# A nanobody against a Spiroplasma DNA repair protein

The binder covers a largely hydrophobic surface of a Spiroplasma DNA repair protein, where helical segments from near either end of the chain meet adjoining loops. The sequence shown may be just one domain of the protein.

Target sequence: MKVIFHIDMNSFFASCHQVANPHLQGKPLVVANSSRRAVVTTANYEARQLGINSSMPLYKAKEICHHLEIVKQDFDLYVDFAQKLFDFNW

The starting design, a 114-residue nanobody: QVQLVESGGGLVQVGGSLRLSCVVSGSVAVVLQIGWYRQAPGKRREMVADIYIGGSTDYAGSVKGRFTISRDNAKKTSYLQMNNVKPEDTGVYYCRLISRGEYWGQGTQVTVSS

Co-folded model of the target and the binder:
């Protein structure tokens, strides 16, 4: 399925995870990096409504929302989804 | 094998302009992000500009309003237009590409002289 719309990379990463795992839909969700002191790289709409933003330390995001859904960056997932949305590879 | 080749570096006078190119060869899947980094002697490599798959861009504060990043998907090329260059812009400029993996070019030297 081809979707024509303006895509923000940060919104795209979170959306990929929610499509891949429908249990995450409608819940506050963040994408975090894999470092020892992880930070939020992307926050979906629900998480942003709670005041959770990109660059926030993950521990602070957890203090704001105890039931926060957290997924790690998965570039293979993002590439696989992006290939379905775009007609070209480099 | 994926290769990134930077070109367009050289000597440029303060206040002048220079355009760098990063040509990607080989087969790579969707490019999620491509960007430019630079390293001056004795300093750490720093981000200069990024462009994302959806077209949004990000710049280091020191280059905002002077540098412009773009990508031409048909030519598999990213450009960095450097205007009103300053001595602190001197360094080796590297192209970085994010897809399923991270790829770096060999770098191109930019030297700003008065």

Nothing here is measured; every structure and effect is a prediction. Numbering is sequential along each chain and follows no antibody scheme. Each trial modifies the incumbent, the best design so far, and is compared with it.

## The acidic patch and the chain end

Trial 1 replaces R with F at position 100, in the binder's CDR3. Predicted status: affinity diminished versus the incumbent. The arginine forms salt bridges with target D76 and D80 and leans against V79. Phenylalanine cannot pair with those acids, which probably explains why the variant has no dependable placement.

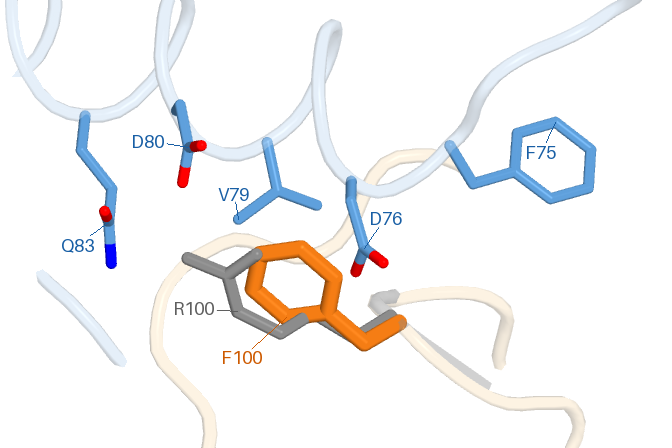
R to F at position 100, laid onto the incumbent's pose near target D76, V79 and D80, with the old side chain gray, the new one orange and target residues blue. These views use one predicted model apiece and draw its polar contacts as dashes; the text goes by what most predictions agree on, which may be fewer bonds.

Trial 2 changes S to E at position 27, in CDR1. Where this replacement is made, predicted affinity is essentially preserved. The serine only grazes target W90, and the glutamate finds no lasting partner. Binder N73 also loses its contact with target F88, at no evident cost.

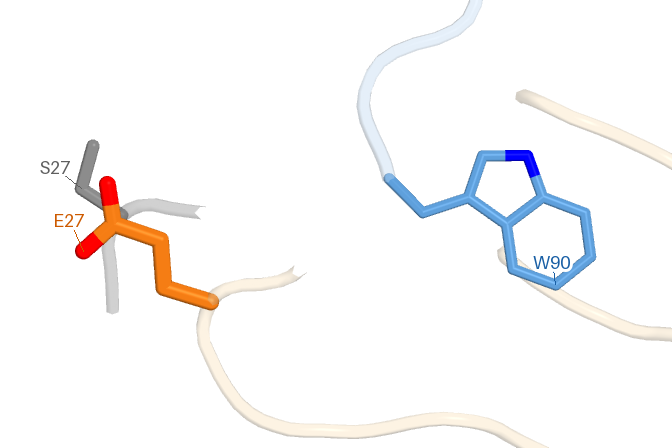
S to E at position 27, with target W90.

Trial 3 makes L to G at position 97, in CDR3. When introduced, it has little effect on modelled binding. The leucine's contact with target W90 disappears, as do binder V28's backbone hydrogen bond to W90 and binder N73's contact with target F88. Other binder residues surround the tryptophan, which may make the leucine dispensable.

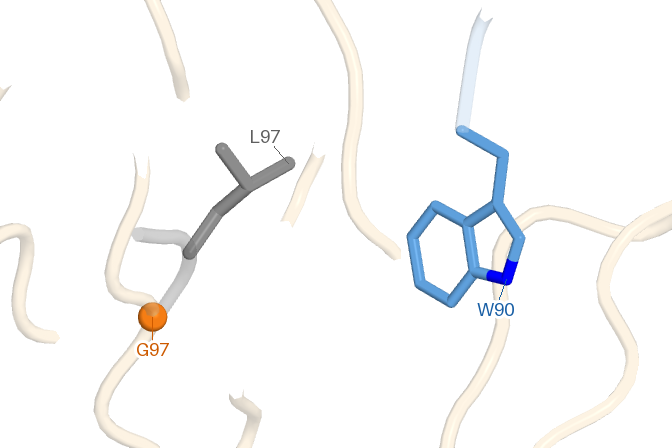
L to G at position 97, with target W90.

## CDR1 and the helical face

Trial 4 combines V to I at position 30 with L to P at position 32. Under this pair, predicted binding is worse. Binder V30 rests against target A82 and Q83, and L32 against target F75, Y78 and V79; the variant has no reliable pose. Proline may distort CDR1, although the bulkier isoleucine could also contribute.

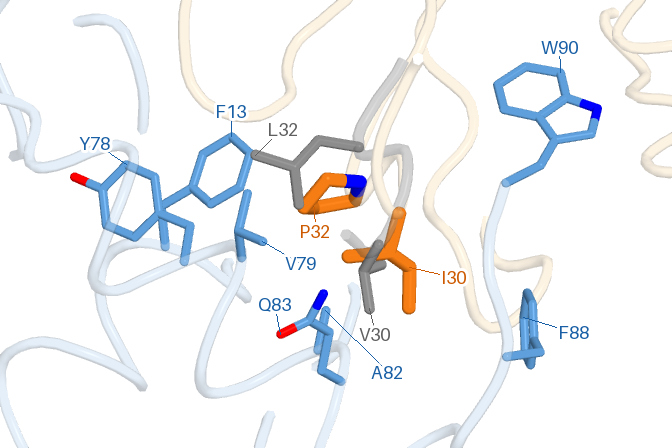
V to I at position 30 and L to P at position 32, with target Y78, V79, A82 and Q83.

Trial 5 pairs A to N at position 29 with L to V at position 97. Predicted status: affinity roughly retained. The alanine only brushes the target, whereas N29 forms a backbone hydrogen bond with target W90. Binder V28 loses its equivalent bond, so this looks like an exchange. Binder V97 has no steady contact, V30 leaves target A82, and N73 shifts its hydrogen bond to W90's backbone.

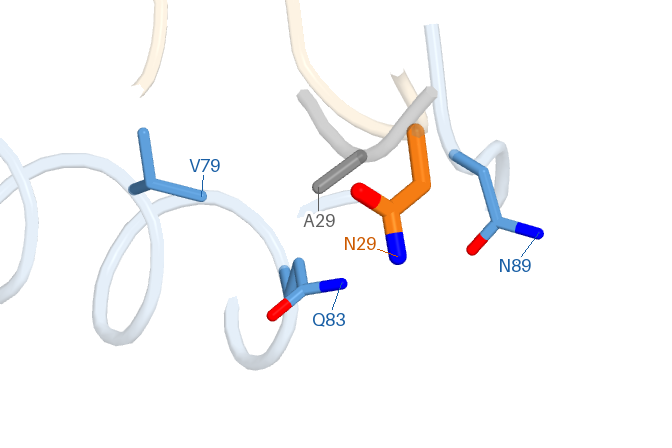
A to N at position 29, with target V79, Q83 and N89.

Trial 6 makes L to M at position 32 and R to Q at position 100. With both in place, predicted affinity slips. No dependable pose remains. Methionine reshapes the side chain facing target F75, Y78 and V79, while neutral glutamine cannot form salt bridges with target D76 and D80. Either could account for the decline.

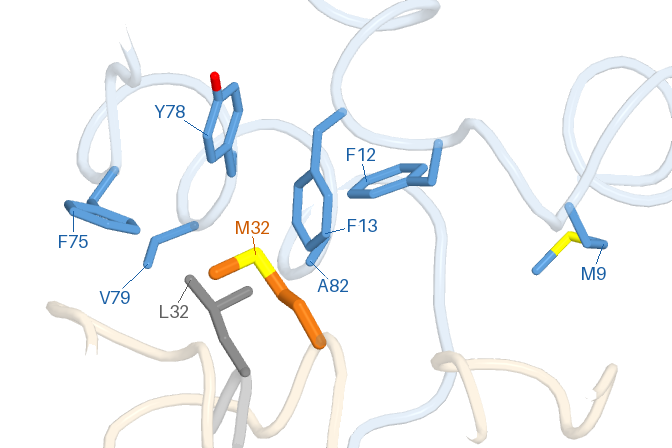
L to M at position 32, with target F75, Y78 and V79.

## The aromatic surface under CDR2 and CDR3

Trial 7 changes Y to L at position 52, in CDR2, and I to L at position 98, in CDR3. Together they have little effect on computed binding. Either residue at position 52 merely skims target M9. Binder L98 keeps the contact with target F75 and also reaches F13, without apparent benefit.

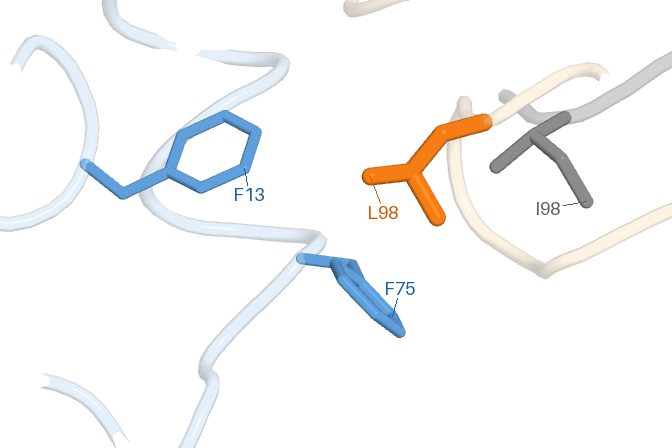
I to L at position 98, with target F13 and F75.

Trial 8 introduces L to F at position 32 and I to F at position 53. Under these replacements, modelled binding is worse. Binder L32 lies against target F75, Y78 and V79, and I53 against target F86. The variant cannot be placed reliably, perhaps because one or both rigid rings fit poorly where branched side chains sat.

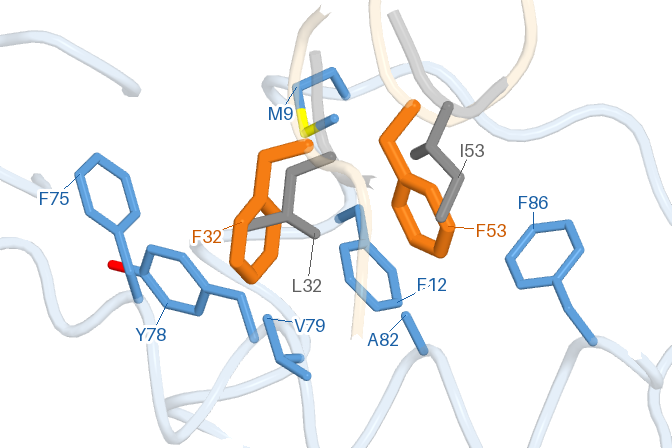
L to F at position 32 and I to F at position 53, laid onto the incumbent's pose near target F75, Y78, V79 and F86.

Trial 9 combines A to G at position 29 with I to R at position 98. Predicted status: affinity improved over the incumbent. Binder G29 gains a backbone hydrogen bond with target W90, this time without V28 losing its own. Binder R98 lies against target F75, as the isoleucine did. Glycine's flexibility may ease the backbone pairing, and arginine can interact favorably with an aromatic ring, but their contributions cannot be separated. Both are carried forward.

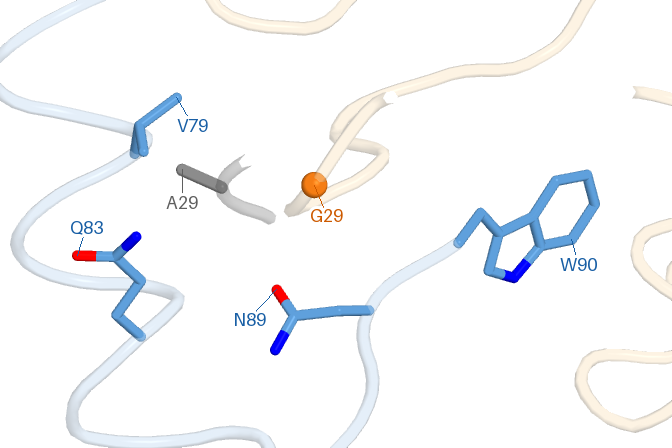
A to G at position 29, with target V79, Q83, N89 and W90.

## The middle of the interface and its flanks

Trial 10 replaces L with G at position 32. Where this is done, predicted affinity falls sharply. In the current incumbent the leucine sits among target F13, Y78 and V79, and without it the pose becomes uncertain. Removing the side chain probably leaves a hydrophobic gap.

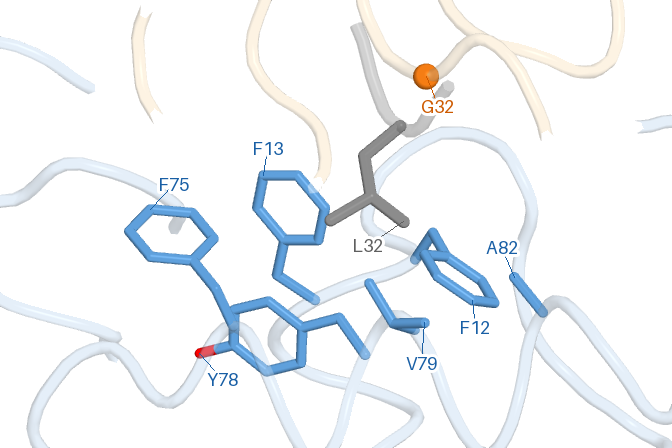
L to G at position 32, laid onto the incumbent's pose near target F13, Y78 and V79.

Trial 11 makes I to K at position 53 and S to T at position 56. When introduced, the pair severely impairs predicted binding. Binder I53 nestles among target F12, F86 and F88, while S56 only skims target M9 and N10. The variant has no trustworthy pose. Placing a charge in that nonpolar cluster is the likelier cause, though it is not tested alone.

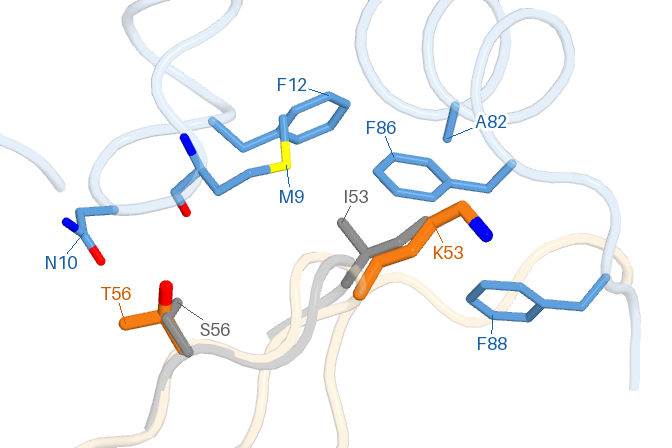
I to K at position 53 and S to T at position 56, laid onto the incumbent's pose near target M9, N10, F12, F86 and F88.

Trial 12 changes G to Q at position 29 and R to K at position 98. Under this pair, predicted binding is worse. Neither the backbone bond to target W90 nor the contact with target F75 can be confirmed in the variant. Glutamine restricts the backbone more than glycine, and lysine keeps the charge but lacks arginine's flat guanidinium group; either might matter.

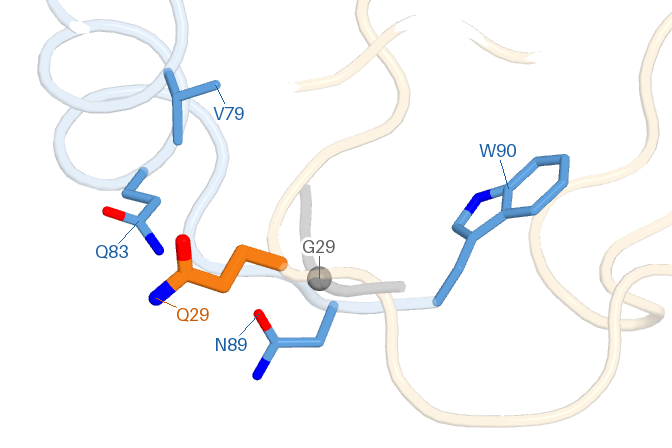
G to Q at position 29, with target V79, Q83, N89 and W90.

Trial 13 pairs L to Y at position 32 with S to M at position 99. Predicted status: affinity greatly diminished. The leucine fits against target F13, Y78 and V79, while the serine only brushes target F75 and V79. Both replacements add bulk and no reliable pose results, so crowding is a plausible explanation.

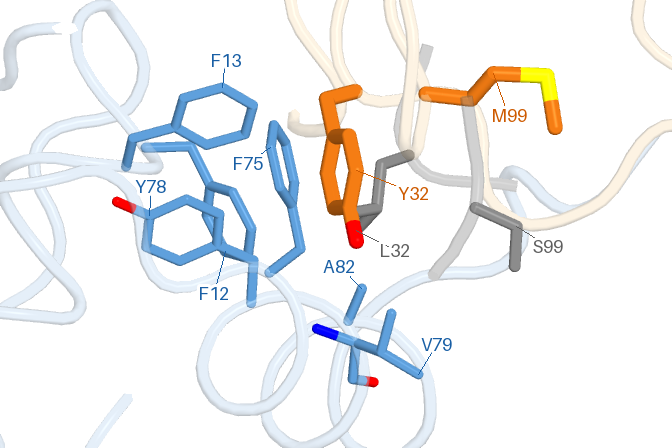
L to Y at position 32 and S to M at position 99, with target F13, F75, Y78 and V79.

Trial 14 introduces L to P at position 97 and R to K at position 98. Where both are made, modelled affinity drops steeply. The original residues touch target W90 and F75, respectively, and the variant's placement is uncertain. Glycine and valine are tolerated at position 97, so a backbone disturbed by proline is more plausible than a missed leucine contact. The lysine may share responsibility.

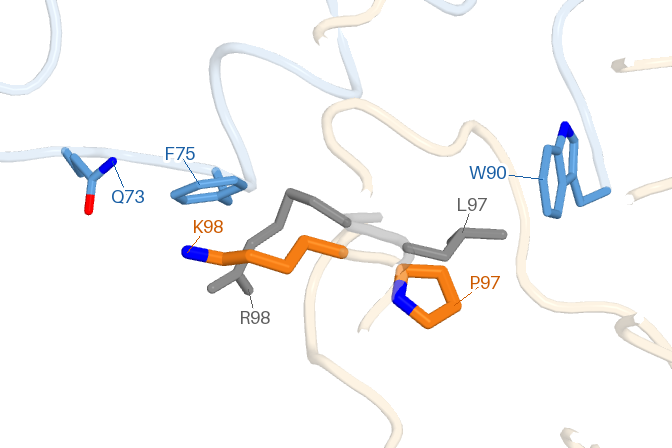
L to P at position 97 and R to K at position 98, with target F75 and W90.

Trial 15 replaces R with F at position 98. On its own, this greatly impairs predicted binding. The arginine rests on target F75, but offering that ring an aromatic partner yields no dependable pose. Isoleucine and leucine are accommodated in earlier designs, so the difficulty may be phenylalanine's shape more than the lost charge.

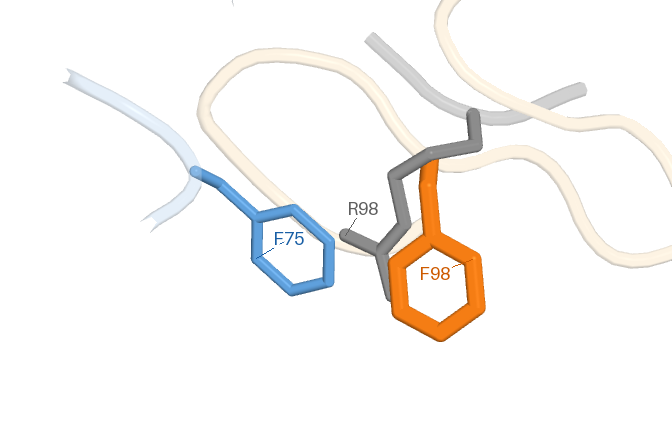
R to F at position 98, with target F75.

## The surface around target M9 and F13

Trial 16 changes Q to F at position 33, in CDR1. Under this replacement, predicted binding is much better. The glutamine grazes target F13, and the phenylalanine only grazes target F75. Binder Y52 settles against target M9, while L32 loses target F13 and I53 loses target F12. These contacts do not explain so large a gain, though a nonpolar ring may suit the surroundings better than an amide. The replacement is carried forward.

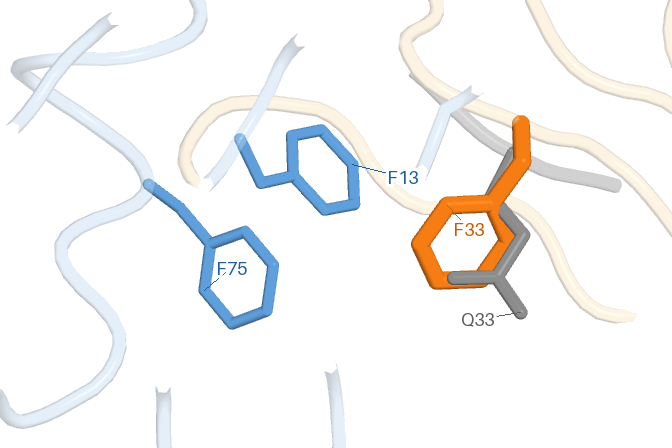
Q to F at position 33, with target F13 and F75.

Trial 17 combines Y to D at position 52 with G to F at position 54. Predicted status: affinity improved over the incumbent. Binder D52 keeps the contact with target M9. Where glycine hardly reached the surface, F54 lies against target I7, D8, M9, F12 and F86. Binder R100 also gains a hydrogen bond to the backbone of target D76. The added hydrophobic coverage is the likely benefit, but neither replacement is tested alone. Both are kept.

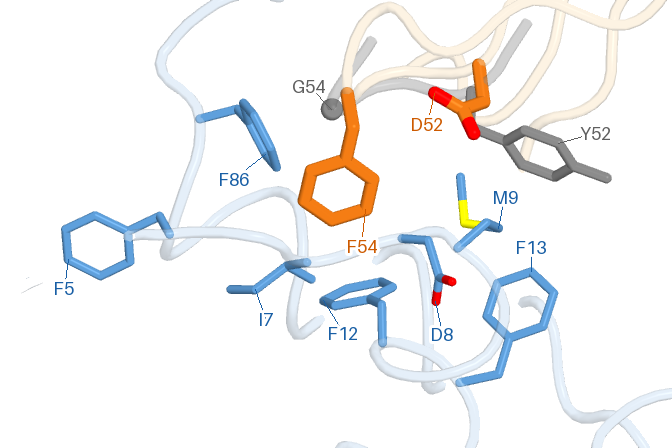
G to F at position 54 and Y to D at position 52, with target I7, D8, M9, F12 and F86.

## The whole interface

The best design comes from trial 17 and carries G29, F33, D52, F54 and R98. Its predicted binding is far better than the starting design's, although the modelled interface is only moderately certain.

Final sequence: QVQLVESGGGLVQVGGSLRLSCVVSGSVGVVLFIGWYRQAPGKRREMVADIDIFGSTDYAGSVKGRFTISRDNAKKTSYLQMNNVKPEDTGVYYCRLRSRGEYWGQGTQVTVSS

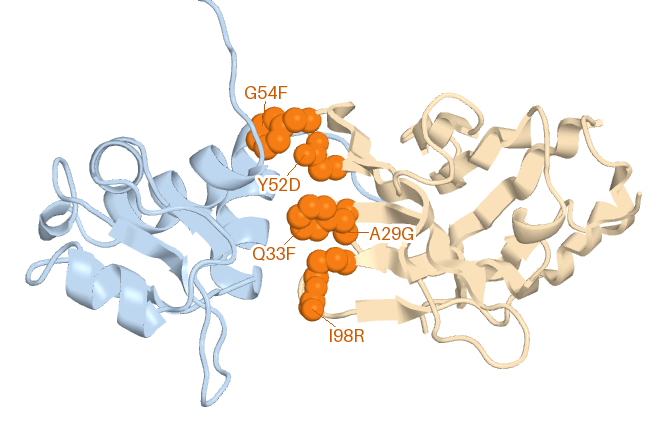
The final complex, with the target pale blue, the binder pale orange and side chains that differ from the start as orange spheres.

## What this target wants

The predictions favor nonpolar coverage with the right shape. Binder position 32 suits leucine, against target F75 and V79, and position 53 suits isoleucine, against target F86. Phenylalanine is favored at position 33, where it finally rests on target M9 and F13, and, together with D52, at position 54.

In CDR3, the predictions favor R100 opposite target D76 and D80, and R98 against target F75. Target W90 is held by the backbone of binder V28 and G29 and surrounded by binder V24, V31, I34, R71, N73 and K76. Because W90 ends the sequence shown, this arrangement may differ in a longer protein.

Binder positions 27 and 97 have some latitude. The predictions argue most directly against glycine at position 32 and phenylalanine at positions 98 and 100. Paired replacements also suggest avoiding the other residues tried at position 32, lysine at 53 or 98, phenylalanine at 53, and proline at 97.